Engineer: The target is a DUF6314 domain-containing protein from Saccharospirillum: MFELNATELLNYFRGQWRLQREVSDQPAMMGIAEFTDNAVHKYQLDYLEKLSWPGPSGQAIHAQRAYTYRRTDSGLTIDFADGVSAGELFLAFDFTRAHELISHHLCIADHYDGHFVFHSADRFELSFQVVGPHKDYQITTLFDR

The starting antibody Fv, numbered sequentially along its heavy (HC) and light (LC) chains, is: VH: QVQLQESGAEVMKPGASVKISCKATGYFDDFDDIEWVKQRPGHGLEWIGEIDILTLKAYYNEKFKGKATFTADTSSNTAYMQLSSLTSEDSAVYYCARRTDHEVYWGQGTTLTVSS VL: DIELTQSPATLSVTPGDSVSLSCRASQSVGSWLHWYQQKSHESPRLLIKYTSELLSGIPSRFSGSGSGTDFTLSINSVETEDFGMYFCQQTNSGPFTFGGGTKLEIK

Here is the predicted structure of the unmutated complex.
Amino acid sequence: MFELNATELLNYFRGQWRLQREVSDQPAMMGIAEFTDNAVHKYQLDYLEKLSWPGPSGQAIHAQRAYTYRRTDSGLTIDFADGVSAGELFLAFDFTRAHELISHHLCIADHYDGHFVFHSADRFELSFQVVGPHKDYQITTLFDR
Amino acid sequence: QVQLQESGAEVMKPGASVKISCKATGYFDDFDDIEWVKQRPGHGLEWIGEIDILTLKAYYNEKFKGKATFTADTSSNTAYMQLSSLTSEDSAVYYCARRTDHEVYWGQGTTLTVSS
Amino acid sequence: DIELTQSPATLSVTPGDSVSLSCRASQSVGSWLHWYQQKSHESPRLLIKYTSELLSGIPSRFSGSGSGTDFTLSINSVETEDFGMYFCQQTNSGPFTFGGGTKLEIK
Repeated sequence: MFELNATELLNYFRGQWRLQREVSDQPAMMGIAEFTDNAVHKYQLDYLEKLSWPGPSGQAIHAQRAYTYRRTDSGLTIDFADGVSAGELFLAFDFTRAHELISHHLCIADHYDGHFVFHSADRFELSFQVVGPHKDYQITTLFDR
Repeated sequence: QVQLQESGAEVMKPGASVKISCKATGYFDDFDDIEWVKQRPGHGLEWIGEIDILTLKAYYNEKFKGKATFTADTSSNTAYMQLSSLTSEDSAVYYCARRTDHEVYWGQGTTLTVSS
Repeated sequence: DIELTQSPATLSVTPGDSVSLSCRASQSVGSWLHWYQQKSHESPRLLIKYTSELLSGIPSRFSGSGSGTDFTLSINSVETEDFGMYFCQQTNSGPFTFGGGTKLEIK
């Protein structure tokens, strides 16, 4: 069992990770995620992921997503990094809890339940259960380095 | 600054088909949905449907099934709506909107005029 | 389909007045009710999500309340930039219907 406390979080995440994202029955997406130090804010990492997967015609499809990871006294927040809502809270996790790291977010039409699982110094997962009128699936992203 | 750019205005004859594009200036996210909305003068906003960027599954308002078809080419960050068998009732401004995990960004609208 | 009925259709006011705009759903939508503003010749803009959550950058004079079937958008001390159309939308169930709109205009 691998455990992290709040003071270890920035060093744990910092750097580049390979990622594999799986959605229910769909082919896996592959990519790179990078956590870089914020030039202004000492307790933040800028998160950027770039994914690719094959499209219907065989061309690579690309996606990217950005967030800000911010260390708190007891854990971690993930904040939006784009739009007029930049800096507003997406998810919050309390690392003083014993065994499970879960956070809830409501988007305009959908409910997102985020869940961290830390496997080792070099491997963790972030999954989302996404539920709404047109959605009922799980997105699991495995990060390793 | 601009998140979505729609294709330009169209003038079409009855019975024709048209394909309206909606291009993002960045990359689509796997949480994104692209919605399509119709607005006729004096009629407010009418939800046509949406396409889930992650799954590429489309959901249509029953009123528009058979009329509208959604696709997306995520390699070019462009979504499309095709309207078929055009009639004068299809004359409207058509918006695309990108619904993310926290906001909704709207295109500028595409004016479609169907006339003999 | 869930029908949203907005009232009044037109609301004529003087800047500085406080107003309330009504949206009634034909069946419960819980808190999945959102408010958009559309100014003349512009695309809609999301003001409020989930009944009462203001989007970043929206002035605090806007507020939302209600639940279930009855919802209200309130504007304290209307300013000249507030005139335009206001629409409610529900996302409780597909299709994600809009209300018919309320026009807020200068008296």

Analyst: All structures and binding effects here are computed predictions, not measurements.

Engineer: Is HC Y105N expected to be affinity-enhancing or affinity-reducing?

Analyst: Expected to be neither, so the starting design remains the incumbent. This CDR-H3 tyrosine only grazes target D82 and G83, and asparagine makes no lasting contact. HC E103 stops resting against target S85, apparently at little cost.

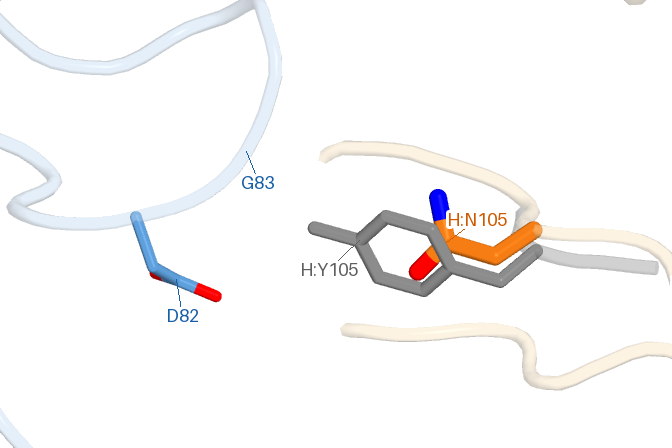
HC Y105N near target D82 and G83, with the old side chain gray, the new one orange and target residues blue. In every panel, a dashed line is a polar contact in that particular model; the discussion ignores those that don't recur across predictions.

Engineer: True or false: HC Y59G + LC T91S + LC S93G makes the antibody a weaker binder.

Analyst: True, it is predicted to be far weaker. In the incumbent, HC Y59 in CDR-H2 lies against target H134 and hydrogen-bonds to its backbone. In CDR-L3, LC T91 bonds to the backbone of target I108 and touches A109, while LC S93 skims target P133. The candidate has no reliable pose. Losing the tyrosine ring may matter, but the three effects cannot be separated.

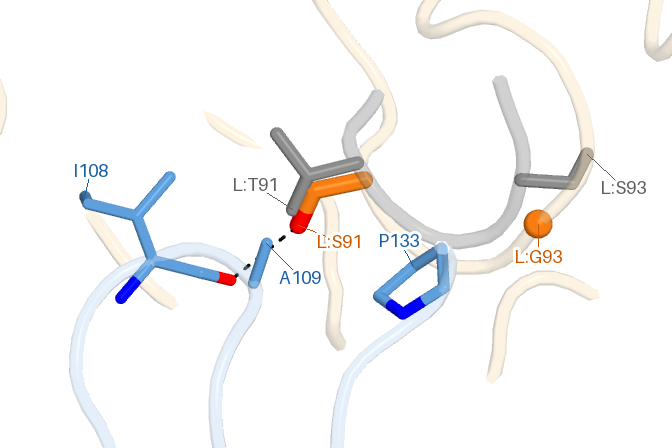
LC T91S + LC S93G with target I108, A109 and P133.

Engineer: In which direction does HC Y27F + LC S93D push binding?

Analyst: Nowhere; predicted binding stays put, as does the incumbent. HC Y27 in CDR-H1 lies along target H62, A63 and Q64, whereas phenylalanine keeps only Q64, suggesting that the other contacts add little. LC D93, like the serine, hardly reaches target P133.

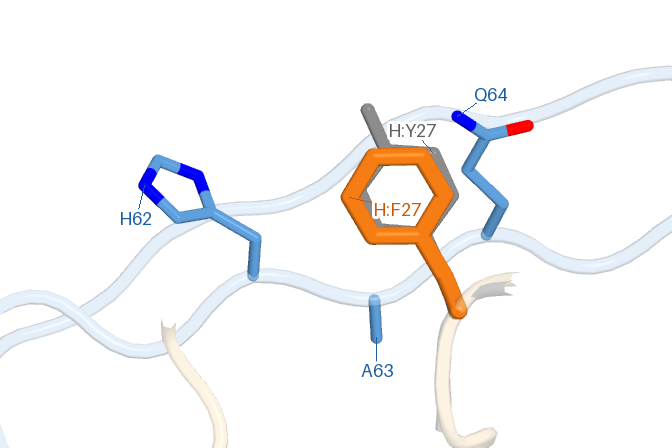
HC Y27F with target H62, A63 and Q64.

Engineer: Should HC D29N enhance affinity or reduce it?

Analyst: It is expected to enhance it, and this candidate becomes the incumbent. The CDR-H1 residue gives up its salt bridge to target R65 but still leans on that arginine. Elsewhere, hydrogen bonds form between the HC F31 backbone and target K135, and between HC Y105 and target D82. A neutral amide may let this acidic loop settle better.

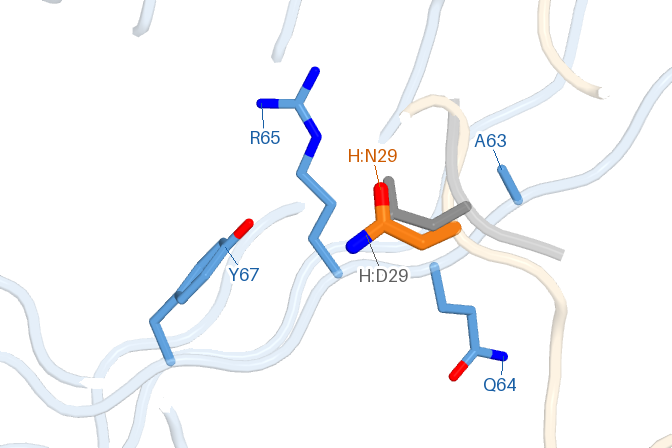
HC D29N with target A63, Q64, R65 and Y67.

Engineer: True or false: adding HC Y27H + HC F31S + HC D101P weakens binding.

Analyst: False, predicted binding strengthens, and all three carry forward. The pose shifts. HC H27 leaves target Q64 for R65, D82 and G83, hydrogen-bonding to D82 and the G83 backbone and pairing backbones with V84. HC F31 had touched target R65, Y112, F128 and I139 and bonded to K135; serine keeps only Y112. In CDR-H3, HC P101 trades aspartate's contacts with target Y67, F80 and Y112 for F90 and C107, retaining the backbone hydrogen bond to H105.

HC N29 now reaches target F80 and S85, while HC D30 loses its salt bridge to target R21. Smaller CDR-H1 side chains and a nonpolar proline may permit the new fit together, but none can be credited alone.

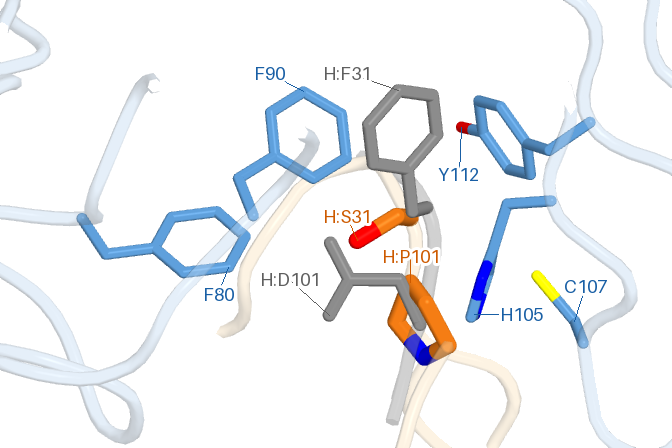
HC D101P + HC F31S with target F80, F90, H105, C107 and Y112, the old binder overlaid on the new pose.

Engineer: Which way does HC P101N move binding?

Analyst: Sharply downward in the prediction, so proline stays. Asparagine loses both the snug contact with target F90 and C107 and the backbone bond to H105, and merely brushes the surrounding residues. This largely hydrophobic patch seems to prefer a nonpolar ring, which may also hold the loop in shape.

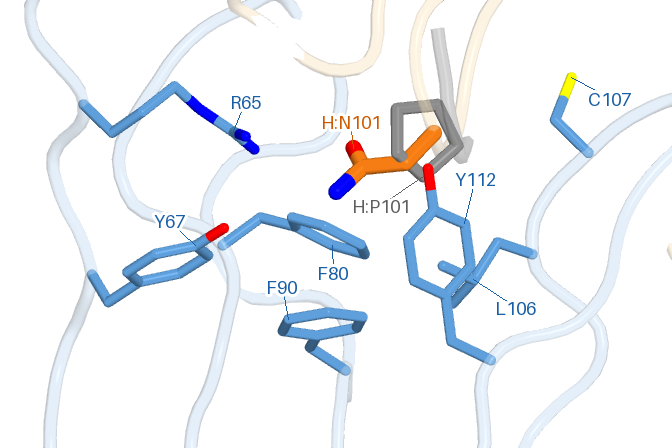
HC P101N with target R65, Y67, F80, F90, L106, C107 and Y112, the old binder overlaid on the new pose.

Engineer: Is HC H27Y + HC N29Y + HC D52E expected to enhance or reduce affinity?

Analyst: Expected to reduce it greatly. HC Y27 contacts target Q64 and D82 but lacks histidine's bonds to G83 and V84. HC Y29 spreads over target R65, A66, Y67 and F80 and finds new backbone bonds, yet releases S85. In CDR-H2, the longer HC E52 keeps the hydrogen bond to target Y137 without the salt bridge to K135. HC P101 also loses its bond to target H105. Extra aromatic contact apparently cannot replace these polar links.

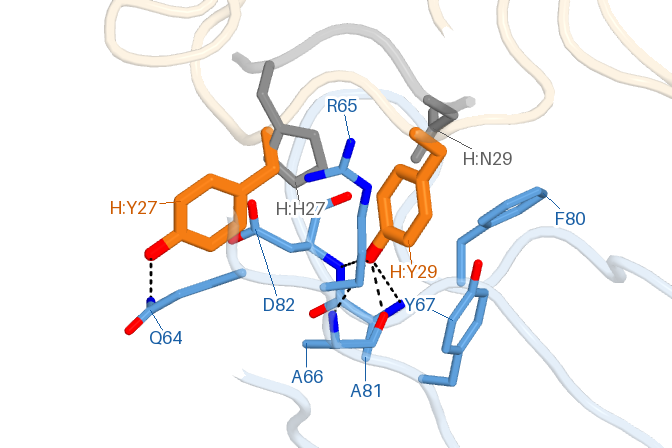
HC N29Y + HC H27Y with target Q64, R65, A66, Y67, F80, A81 and D82.

Engineer: True or false: HC H27Y + HC N29G gives a weaker binder.

Analyst: True, a much weaker one as modelled. The pose shifts, leaving HC Y27 against only target Q64, while HC G29 abandons target F80 and S85. The salt bridges from HC D30 to target R65 and from HC D52 to target K135 break, although HC D30 regains target R21. The likely cost is CDR-H1's hold on the target's D82–S85 loop.

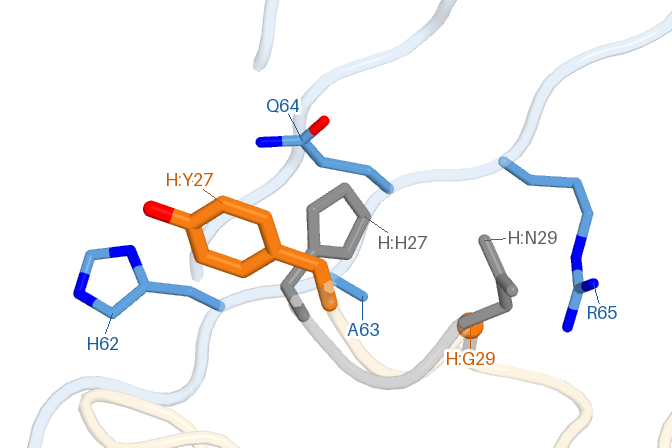
HC H27Y + HC N29G with target H62, A63, Q64 and R65, the old binder overlaid on the new pose.

Engineer: In which direction does LC G94P + LC F96L push binding?

Analyst: Computed binding hardly moves, and the incumbent stands. In CDR-L3, proline settles against target P133 and H134, which glycine only grazed. Leucine keeps target P133 but drops phenylalanine's contacts with A109 and H134, and HC E50 and HC Y59 lose their hydrogen bonds to that histidine. Gains and losses may roughly cancel.

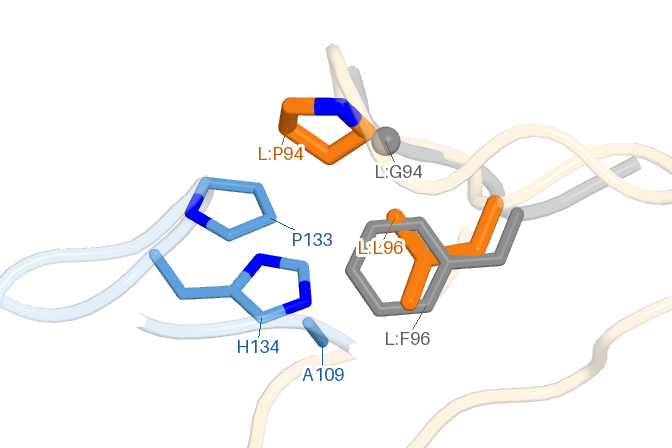
LC F96L + LC G94P with target A109, P133 and H134.

Engineer: Should HC R98W + HC V104Q be affinity-enhancing or affinity-reducing?

Analyst: Expected to be strongly reducing. At the base of CDR-H3, tryptophan preserves arginine's contact with target V84 but not its hydrogen bond to S85. HC Q104, like the valine, scarcely meets target I108. HC H27 and HC N29 also lose backbone bonds to target V84 and S85, so the bulky ring may be unsettling CDR-H1, though its effect is not isolated.

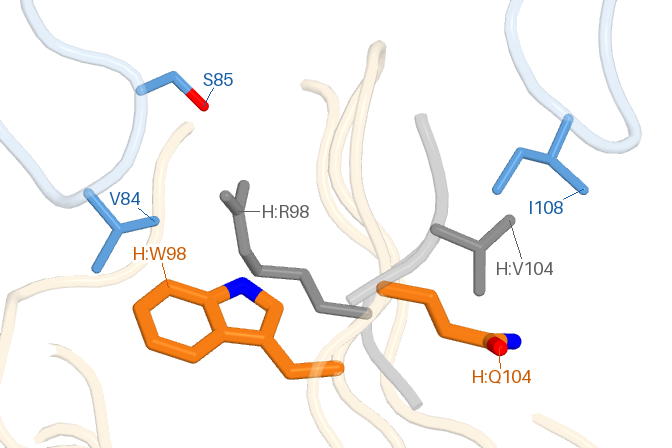
HC R98W + HC V104Q with target V84, S85 and I108.

Engineer: True or false: HC G26N + HC F28Y + HC D33A weakens binding.

Analyst: True, the predicted loss is large. Within CDR-H1, HC N26 rests on target G83 where glycine skimmed V84, and HC Y28 loses phenylalanine's faint contacts. Alanine removes the salt bridge from HC D33 to target K135, along with a possible repulsion from D110. HC H27 also lets go of target R65 and G83. The missing bridge, a distorted loop or both could be responsible.

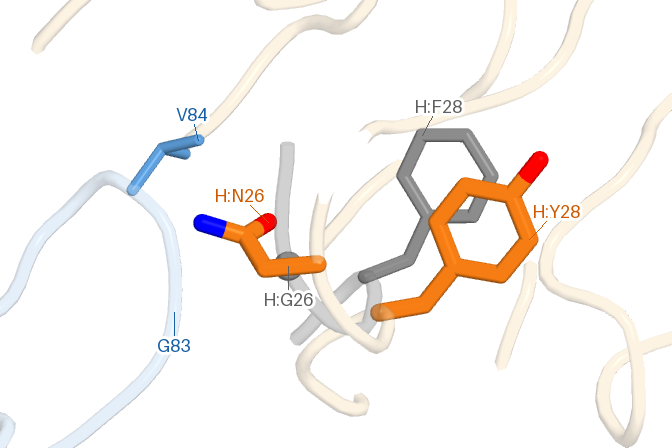
HC G26N + HC F28Y with target G83 and V84.

Engineer: Where does HC N29S + LC G94E send binding?

Analyst: Far downward, by prediction. In the incumbent, HC N29 touches target F80 and hydrogen-bonds to S85, while LC G94 sits at the fringe of target P133 and H134. Serine may be too short or glutamate hard to accommodate, but the candidate's pose is too uncertain to tell.

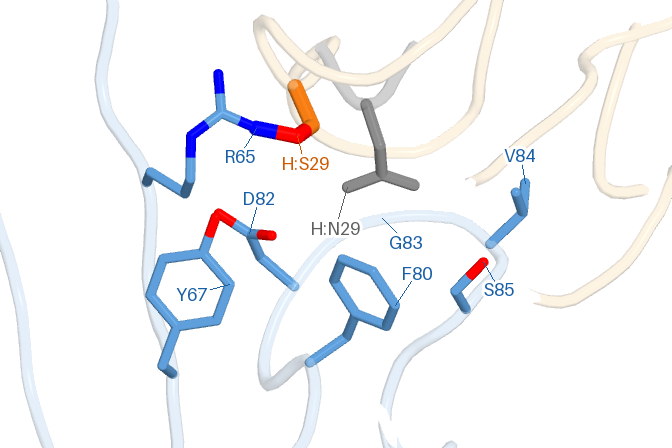
HC N29S with target R65, Y67, F80, D82, G83, V84 and S85.

Engineer: Is HC H27Y + HC N29G + HC D52E expected to raise affinity or lower it?

Analyst: Expected to lower it greatly. The pose shifts, and HC Y27 and HC G29 leave the target's D82–S85 loop for the area around Q64. HC E52 still touches target K135, but has neither the salt bridge nor the hydrogen bond to Y137. The two CDR-H1 substitutions already fare badly without the glutamate, so its share is unclear.

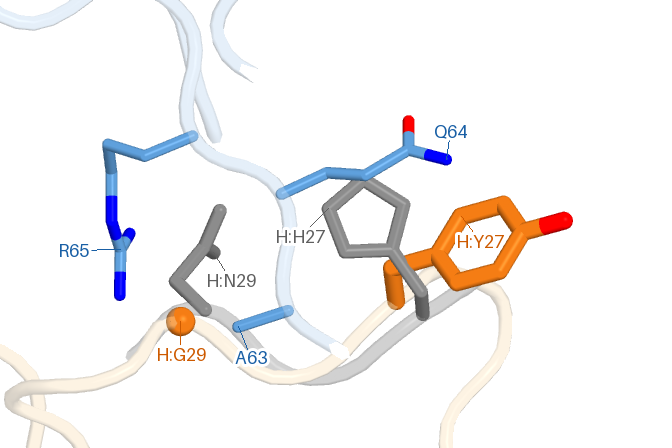
HC H27Y + HC N29G with target A63, Q64 and R65, the old binder overlaid on the new pose.

Engineer: True or false: HC E103M + LC F96M makes a weaker binder.

Analyst: False, it is predicted to be stronger and becomes the incumbent. HC M103 in CDR-H3 only brushes target I108, as the glutamate did. LC M96 keeps target H134 but gives up A109 and P133, and HC E50 and HC Y59 lose their hydrogen bonds to that histidine. These contacts do not explain the gain, and neither substitution is tried alone.

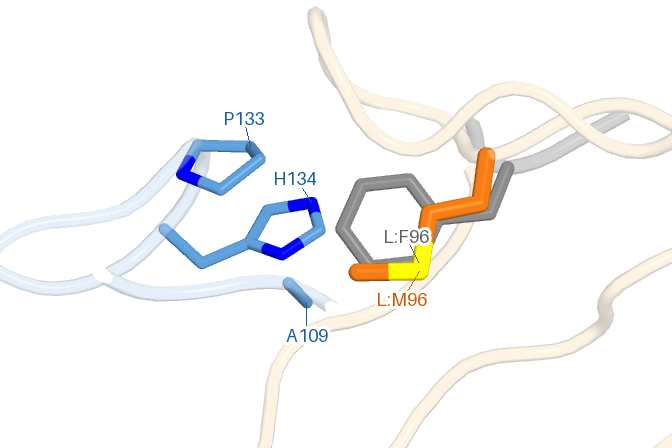
LC F96M with target A109, P133 and H134.

Engineer: Which design is best overall?

Analyst: The one carrying HC Y27H + HC D29N + HC F31S + HC D101P + HC E103M + LC F96M. It is predicted to bind far better than the start, with a confidently modelled interface: VH: QVQLQESGAEVMKPGASVKISCKATGHFNDSDDIEWVKQRPGHGLEWIGEIDILTLKAYYNEKFKGKATFTADTSSNTAYMQLSSLTSEDSAVYYCARRTPHMVYWGQGTTLTVSS VL: DIELTQSPATLSVTPGDSVSLSCRASQSVGSWLHWYQQKSHESPRLLIKYTSELLSGIPSRFSGSGSGTDFTLSINSVETEDFGMYFCQQTNSGPMTFGGGTKLEIK

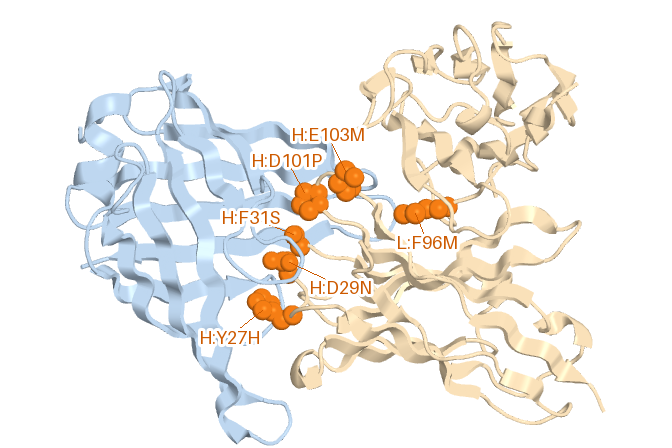
The final complex, with the target pale blue, the binder pale orange and side chains that differ from the start as orange spheres.

Engineer: What does this target want from a binder?

Analyst: The predictions favor hydrogen-bonding side chains along the target's D82–S85 loop, supplied by HC H27, HC N29 and HC R98. They also favor proline at HC 101, against target F80, F90 and C107. Single substitutions support that proline and, in the earlier pose, HC N29. HC S31 and the two methionines are supported only in combination.

Around this core, acidic HC D33 and HC D52 pair with target K135, and HC D30 with target R65. Hydrophobic HC L54 covers target V23, Y137 and I139, while aromatic HC W47 and HC Y59 meet target H134. LC W32, LC H34, LC Y50 and LC T91 surround target I108 with rings and hydrogen bonds to its backbone.

The predictions disfavor asparagine at HC 101, and combinations that pull CDR-H1 off the target loop, remove or lengthen the acids facing target K135, or trim HC Y59 and LC T91 together. They are more tolerant of different hydrophobic side chains at LC 96.